# Mutating an antibody Fv against the PARP1 WGR domain

The target was the WGR domain of chicken poly [ADP-ribose] polymerase 1.

Target sequence: SAHVFEKGGKIFSATLGLVDIVKGTNSYYKLQLLEDDRESRYWVFRSWGRVGTVIGSNKLEQMPSKEDAVEHFLNLYEEKTGNSWHSKNFTKYPKKF

Starting Fv, numbered sequentially along each chain: VH: EVQLVQSGAEVKKPGESLKISCKGSGYKSTYRNFGWVRQMPGKGLEWMGMIFLASSKTYYSEKFKVQVTISADKSISTAYLQWSSLKASDTAMYYCARSSPTNPYVYEYWGQGTLVTVSS VL: DIVMTQTPLSLSVTPGQPASISCRSSQSLLSSYGNVYFHWYLQKPGQSPQLLIYEVSNRASGVPDRFSGSGSGTDFTLKISRVEAEDVGVYYCMQSRGFTHTFGQGTKVEIK

Computed backbone of the complex, before any changes:
């Protein structure tokens, strides 16, 4: 009973991929900010693993407010990619999504 | 790298007020939470409460929620623990702790502790 | 608040031998989505606490692989396969389900 959060024309959802040719792996990382359909409750959802396998996991974390959920989403995005969510230009960094 | 530096040791008398601090550095501290943990002499760790910097929302252990006030100043990445009237039973080491950017529910970073001694 | 109960409260171990610490929560720490909000911390003599294992079984950065965690819903175990002198200290379990957290009483590990 929740939906992906939208604000100012931005949808807080990202699906990221990482291919490591040396190791032969193809990893994914999905990140979403979720808002309860009726109440002021917020979660950050993460799903990760290797494409085409059963290797992976997920995590749903409730945050105490919209502001805290946005902060967590932004922090996770930056940690995984090296880029700010608000950046107009995306830079690929070694060993990051 | 993330660092948490707490204010220095305090020697106080019962009835006095006190505010101790924990300053974070090494990443944008306005985007994470601080927790406070008490350790009485020779005893174990007790979680006192935490503050989420983005919202300023605070959460307290039932034991501590009327005894202390947790606050923060986002502009200087600093959290505070405050008593309006100290008791001798408040004598303890007080640690601040902070979650990492990716793990809001675990304390990955810890301050050095602030020893508070309350005696007549 | 959720009560966390550790056993034993004290443990004296011959160097090189295994050690095992148990922690039980008064309520399930399993989320509706399947995540378990249970962690272990270590406080070495004279030091601040440090994160040892998070979310049951994940070792924190720099933690040797002789440390392992396991458990489910309400019952959790920390194992040290071969205790070394540097492992002495007090081990605390901790739950972080919801917005209030709780430590266990601690288990003091010593070398005999």
């Amino acid at each position: 009973s929740a939906h992906v959060f939208e604000k100012g024309g931005k949808i807080f959802s990202a699906t990221l991929g990482l291919v490591d040719i040396v190791k032969g792996t193809n990893s994914y990382y999905k990140l979403q900010l979720l808002e309860d359909d009726r109440e002021s409750r917020y979660w950050v959802f993460r799903s990760w693993g290797r494409v085409g396998t059963v290797i992976g996991s997920n995590k749903l974390e409730q945050m105490p407010s919209k502001e805290d959920a946005v902060e967590h989403f932004l922090n996770l995005y930056e940690e995984k990619t090296g880029n700010s969510w608000h950046s107009k230009n995306f830079t690929k960094y070694p060993k990051k999504f | 790298e993330v660092q948490l530096v707490q204010s220095g040791a305090e020697v106080k008398k019962p009835g006095e007020s006190l505010k101790i601090s924990c300053k974070g550095s090494g990443y944008k501290s306005t985007y994470r939470n601080f927790g406070w943990v008490r350790q009485m002499p020779g005893k174990g760790l007790e979680w006192m409460g935490m503050i989420f910097l983005a919202s300023s929302k605070t959460y307290y252990s039932e034991k501590f929620k009327v005894q202390v006030t947790i606050s923060a100043d986002k502009s200087i990445s600093t959290a505070y623990l405050q008593w309006s009237s100290l008791k001798a039973s408040d004598t303890a080491m007080y640690y601040c702790a902070r979650s990492s950017p990716t793990n809001p529910y675990v304390y990955e970073y810890w301050g050095q502790g602030t020893l508070v001694t309350v005696s007549s | 608040d959720i009560v966390m109960t550790q056993t034993p409260l004290s443990l004296s171990v011959t160097p090189g031998q295994p050690a095992s610490i148990s922690c039980r929560s008064s309520q399930s720490l399993l989320s509706s989505y399947g995540n378990v909000y249970f962690h272990w911390y270590l406080q070495k003599p004279g030091q601040s606490p440090q994160l040892l294992i998070y979310e049951v079984s994940n070792r924190a950065s720099g933690v040797p692989d002789r440390f392992s965690g396991s458990g489910s819903g309400t019952d959790f175990t920390l194992k040290i396969s071969r205790v070394e002198a540097e492992d002495v200290g007090v081990y605390y379990c901790m739950q972080s389900r919801g917005f209030t957290h709780t430590f266990g009483q601690g288990t003091k590990v010593e070398i005999k």

All structures and binding outcomes described here were predicted by computer, not measured.

## Heavy-chain S55Y, light-chain N35D

Heavy-chain Ser55 hydrogen-bonded to target Asp68, while light-chain Asn35 bonded to the target backbone at Asn58 and Leu60 and rested against Lys59. With both mutated, the variant came out far behind the start in the prediction. No reliable pose emerged, so either mutation could have been responsible, perhaps by disrupting those hydrogen bonds.

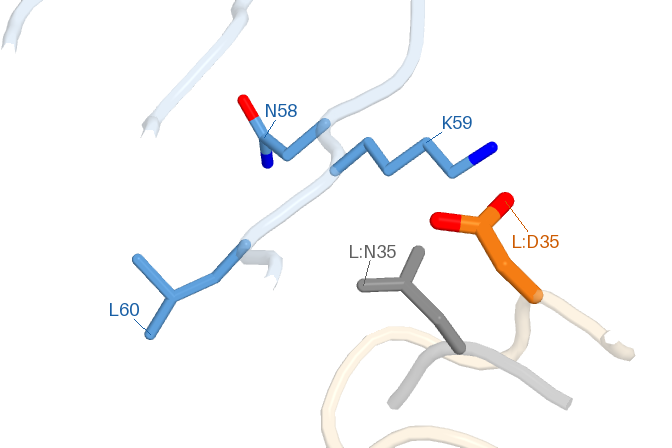
Light-chain N35D near target Asn58, Lys59 and Leu60, with the old side chain gray, the new one orange and target residues blue. Here and below, any dashes link polar atoms that lie close in one sampled model; only those that persist from model to model count as bonds in the text.

## Light-chain Y33L and F99W

Light-chain Tyr33 lay against target Phe45 and Leu60, and light-chain Phe99 against target Gln62, Met63 and Pro64. The predicted effect of replacing them was neutral, so the start remained the current lead. Leucine kept only Leu60 and tryptophan only Pro64. New hydrogen bonding from heavy-chain Thr30 to target Asn75 may have compensated.

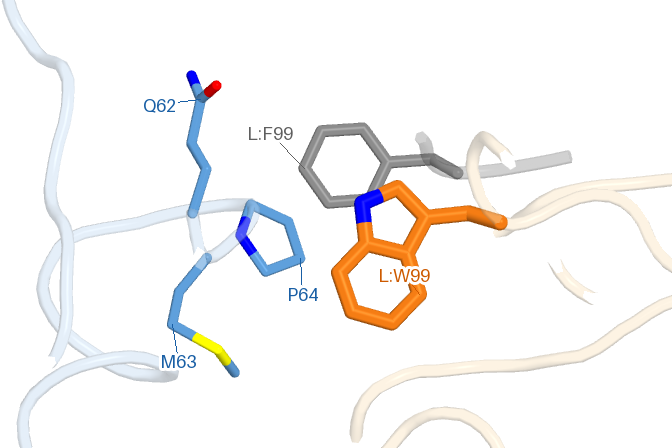
Light-chain F99W beside target Gln62, Met63 and Pro64.

## Heavy-chain F52Y

This mutation added a hydroxyl to heavy-chain Phe52, which sat on target Pro64 and Asp68. Predicted binding hardly moved, and phenylalanine stayed. Tyrosine touched the same residues, suggesting that the ring did the work.

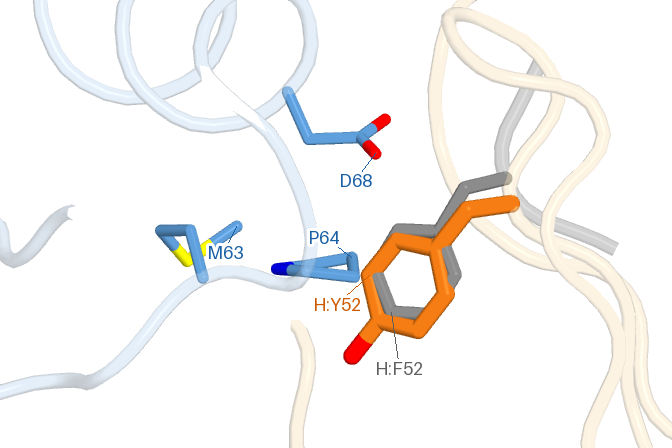
Heavy-chain F52Y near target Met63, Pro64 and Asp68.

## Light-chain Y33M and Y37F

Light-chain Tyr33 covered target Phe45 and Leu60, and light-chain Tyr37 hydrogen-bonded to that leucine's backbone. The variant came out level in the prediction and was set aside. Methionine retained both contacts and added target Asn58, while phenylalanine made no lasting contact. The lost hydrogen bond was apparently dispensable or offset elsewhere.

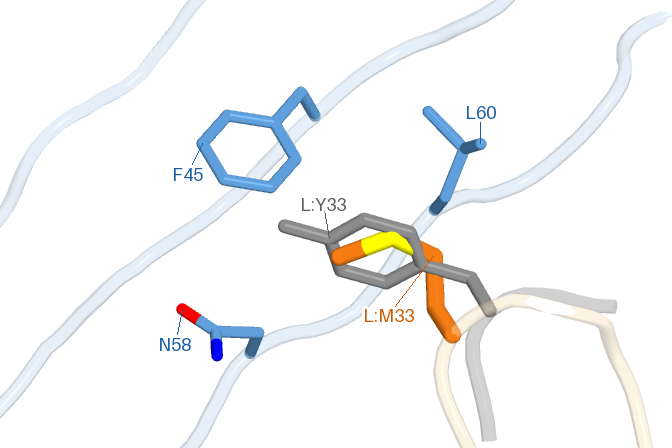
Light-chain Y33M with target Phe45, Asn58 and Leu60.

## Heavy-chain R32N and F52W

Heavy-chain Arg32 leaned on target Asn75, and heavy-chain Phe52 on target Pro64 and Asp68. The double mutant was expected to be a stronger binder and became the current lead.

Asparagine only grazed target His72, but tryptophan extended the packing to target Met63, and the backbones of heavy-chain Ala54 and Ser55 gained hydrogen bonds to target Asp68. The larger ring plausibly seated CDR-H2 better, though neither mutation was tested alone.

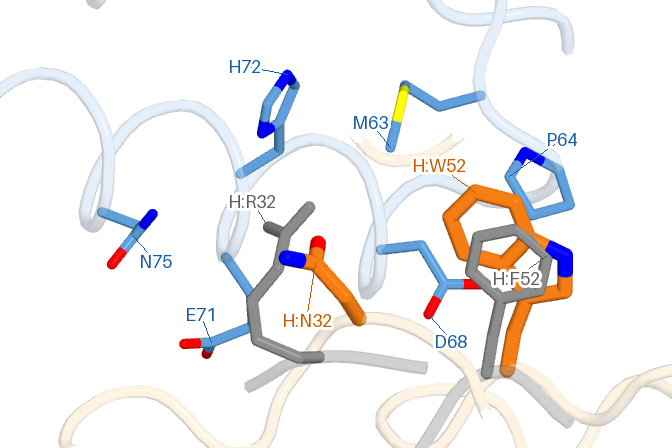
Heavy-chain F52W and R32N with target Met63, Pro64, Asp68, His72 and Asn75.

## Heavy-chain N103E

In CDR-H3, heavy-chain Asn103 merely brushed target Lys59, Glu61 and His72. The predicted effect of glutamate was positive, making this variant the current lead. It formed salt bridges with Arg46 and Lys59 on the target's strands, an attraction that presumably outweighed repulsion from nearby target Glu61.

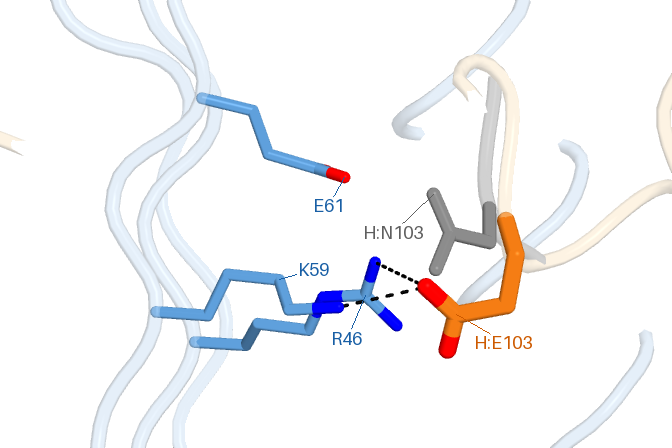
Heavy-chain N103E among target Arg46, Lys59 and Glu61.

## Heavy-chain Y105F, light-chain Y33F and G98N

Heavy-chain Tyr105 hydrogen-bonded to the backbone of target Gln62, light-chain Tyr33 touched target Phe45 and Leu60, and light-chain Gly98 had no stable partner. The variant came out slightly ahead in the prediction, and all three mutations were carried forward.

Heavy-chain Phe105 now rested on target Glu61, light-chain Phe33 added target Asn58 and Lys59, and light-chain Asn98 remained unengaged. Losing the hydroxyls may have let the rings settle against the strand, but the contributions could not be separated.

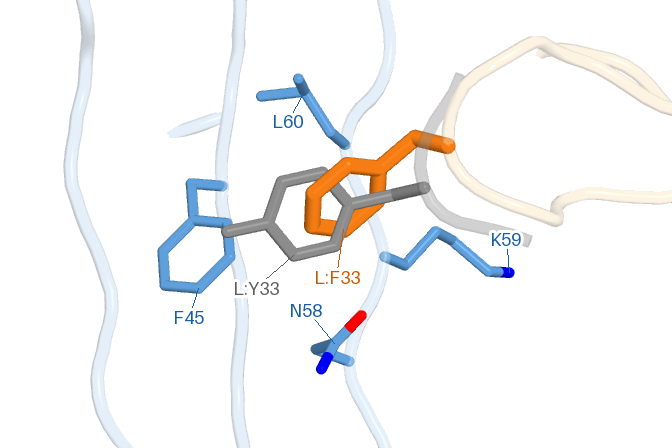
Light-chain Y33F beside target Phe45, Asn58, Lys59 and Leu60.

## Heavy-chain P101G and E103I

Heavy-chain Pro101 skimmed target His72 and Asn75, while heavy-chain Glu103 paired with target Arg46 and Lys59. The predicted effect of mutating both was negative, and the current lead stood. Glycine's backbone hydrogen-bonded to His72 and Asn75, but isoleucine found no steady partner. The missing salt bridges were the likeliest cause, although glycine may also have loosened the loop.

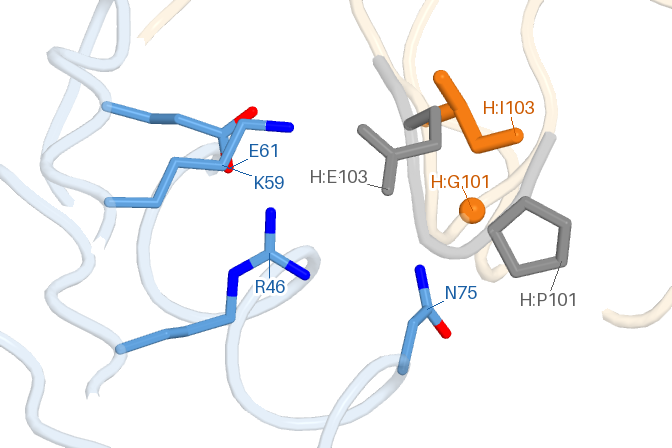
Heavy-chain P101G and E103I with target Arg46, Lys59, Glu61 and Asn75.

## Light-chain F99L

Light-chain Phe99 spanned target Gln62, Met63 and Pro64. With leucine there, the Fv was expected to be a slightly weaker binder, and the mutation was dropped. Leucine scarcely reached Pro64, and light-chain Phe33 also lost packing. Since tryptophan had been tolerated, position 99 seemed to prefer a broad aromatic side chain.

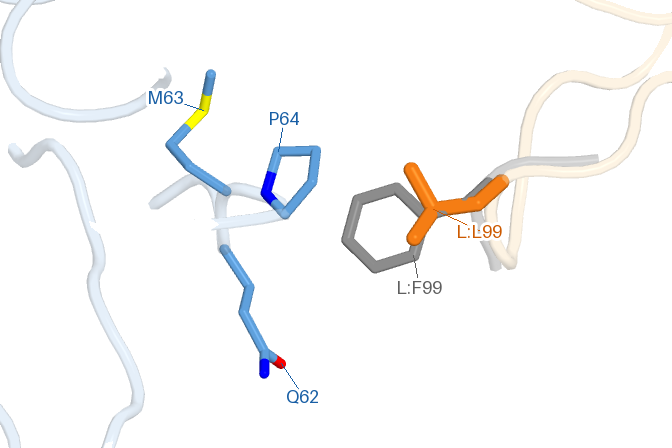
Light-chain F99L near target Gln62, Met63 and Pro64.

## Heavy-chain P101H

Histidine replaced heavy-chain Pro101, which lightly touched target His72 and Asn75. The prediction was essentially unchanged, so proline remained. Histidine hydrogen-bonded to and lay against target Glu79, and its backbone bonded to Asn75. These polar contacts may only have repaid the cost of displacing water.

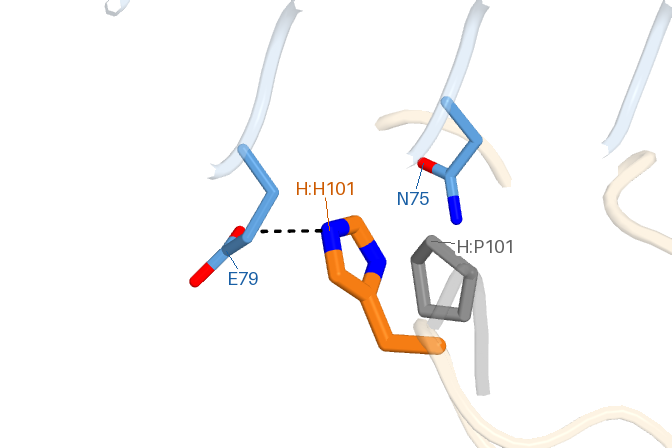
Heavy-chain P101H beside target Asn75 and Glu79.

## Heavy-chain S29R and A54V, light-chain F33R

Heavy-chain Ser29 grazed target Asn75, heavy-chain Ala54 sat against target Glu67 and Asp68, and light-chain Phe33 covered target Phe45 and Asn58 through Leu60. This variant fell slightly behind in the prediction and was not kept.

Heavy-chain Arg29 formed salt bridges with target Glu71 and Glu78, heavy-chain Val54 exchanged target Asp68 for Glu71, and light-chain Arg33 touched only target Trp43 and Leu60. Poorer fit at the latter two positions may have outweighed the new charge pairs.

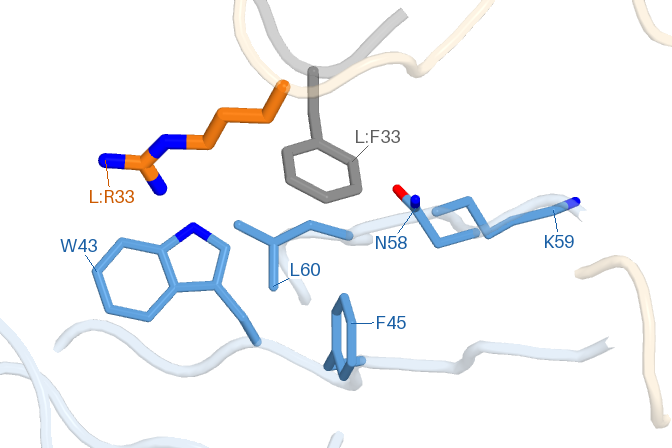
Light-chain F33R with target Trp43, Phe45, Asn58, Lys59 and Leu60.

## Heavy-chain S99T and E108A, light-chain S32G

None of these binder residues contacted the target consistently. The predicted effect was neutral, leaving the current lead in place. The replacements were equally unengaged, and contact gains and losses elsewhere apparently balanced.

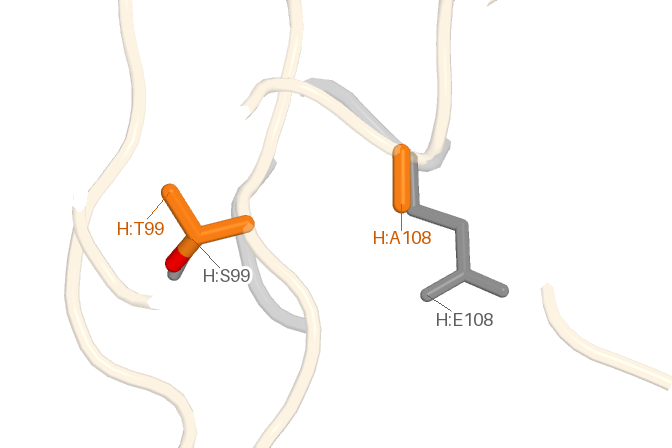
Heavy-chain S99T and E108A, with no target residue near enough to draw.

## Heavy-chain Y59K

Heavy-chain Tyr59 rested on target Pro64. The lysine variant finished about even in the prediction and was not adopted. Lysine made no persistent contact, while heavy-chain Ala54 picked up target Glu71, so the tyrosine's contribution seemed small or replaceable.

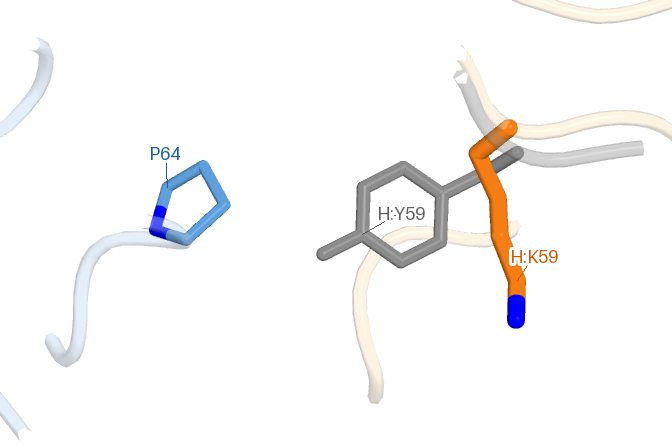
Heavy-chain Y59K near target Pro64.

## Heavy-chain S55K

Heavy-chain Ser55 hydrogen-bonded to target Asp68 through both its backbone and its hydroxyl. Lysine was expected to give a weaker binder, so serine stayed.

The lysine lay against target Glu67 without forming a salt bridge, the bonds to Asp68 disappeared, and heavy-chain Lys57 lost hold of target Pro64. A short hydrogen-bond donor probably suited this acidic spot better than a long cation, consistent with the earlier variant containing S55Y.

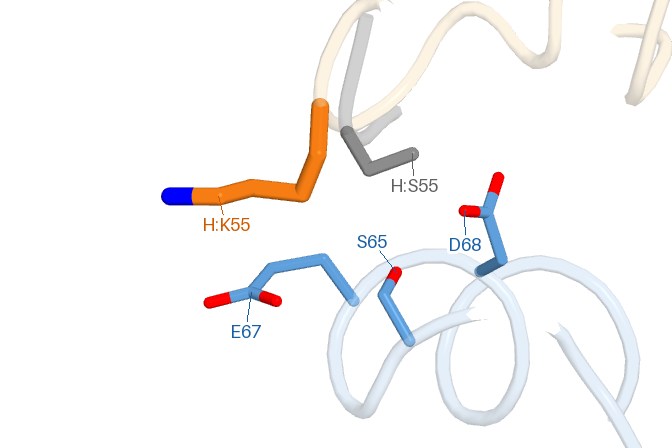
Heavy-chain S55K beside target Ser65, Glu67 and Asp68.

## Heavy-chain N32Q

Heavy-chain Asn32 made glancing contact with target Asp68, Glu71, His72 and Asn75. Lengthening it to glutamine made no appreciable predicted difference, and the current lead held. Glutamine just brushed His72 and Asn75, suggesting that neither amide contributed much directly.

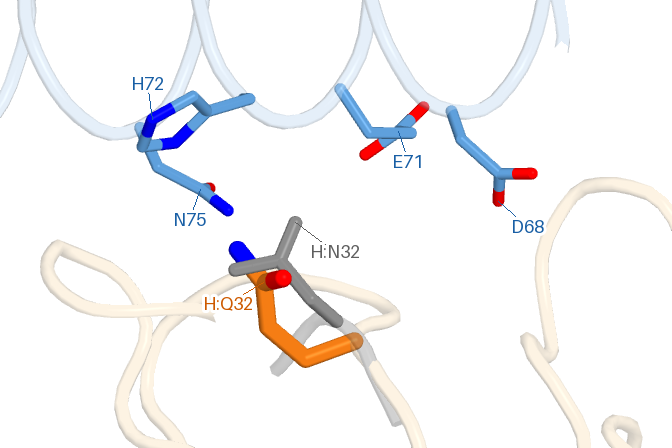
Heavy-chain N32Q with target Asp68, Glu71, His72 and Asn75.

## The final design and what the predictions favored

The best design combined heavy-chain R32N, F52W, N103E and Y105F with light-chain Y33F and G98N. It came out far ahead of the start in the prediction, with moderate confidence in its modelled interface.

Final sequence: VH: EVQLVQSGAEVKKPGESLKISCKGSGYKSTYNNFGWVRQMPGKGLEWMGMIWLASSKTYYSEKFKVQVTISADKSISTAYLQWSSLKASDTAMYYCARSSPTEPFVYEYWGQGTLVTVSS VL: DIVMTQTPLSLSVTPGQPASISCRSSQSLLSSFGNVYFHWYLQKPGQSPQLLIYEVSNRASGVPDRFSGSGSGTDFTLKISRVEAEDVGVYYCMQSRNFTHTFGQGTKVEIK

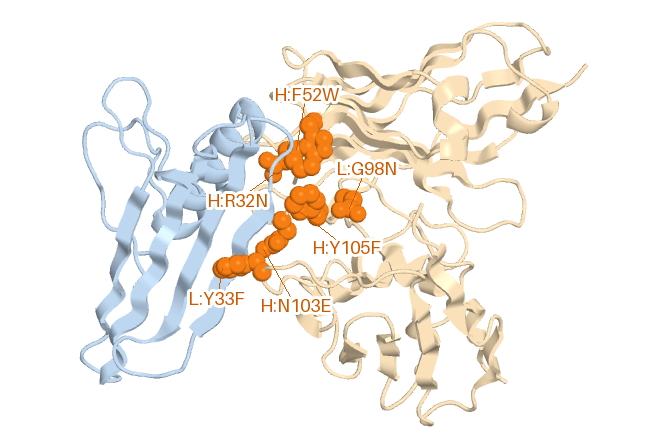
The final complex, with the target pale blue, the binder pale orange and side chains that differ from the start as orange spheres.

The clearest predicted preferences were for an acidic side chain at heavy-chain 103, facing target Arg46 and Lys59, and a small hydrogen-bond donor at heavy-chain 55, facing target Asp68. Around target Met63 and Pro64, the predictions favored aromatic rings at light-chain 99 and heavy-chain 52, where tryptophan came out ahead together with R32N. Light-chain 33, over target Phe45 and Leu60, accepted several hydrophobic residues.

The predictions argued against bulky residues at heavy-chain 55 and, mildly, against losing the ring at light-chain 99. Combined mutations also cast suspicion on isoleucine at heavy-chain 103, arginine at light-chain 33, and aspartate in place of light-chain Asn35, which bonded to the backbone of target Leu60. Extra polar contacts along the target helix from Glu71 to Glu79 were no guarantee of stronger predicted binding.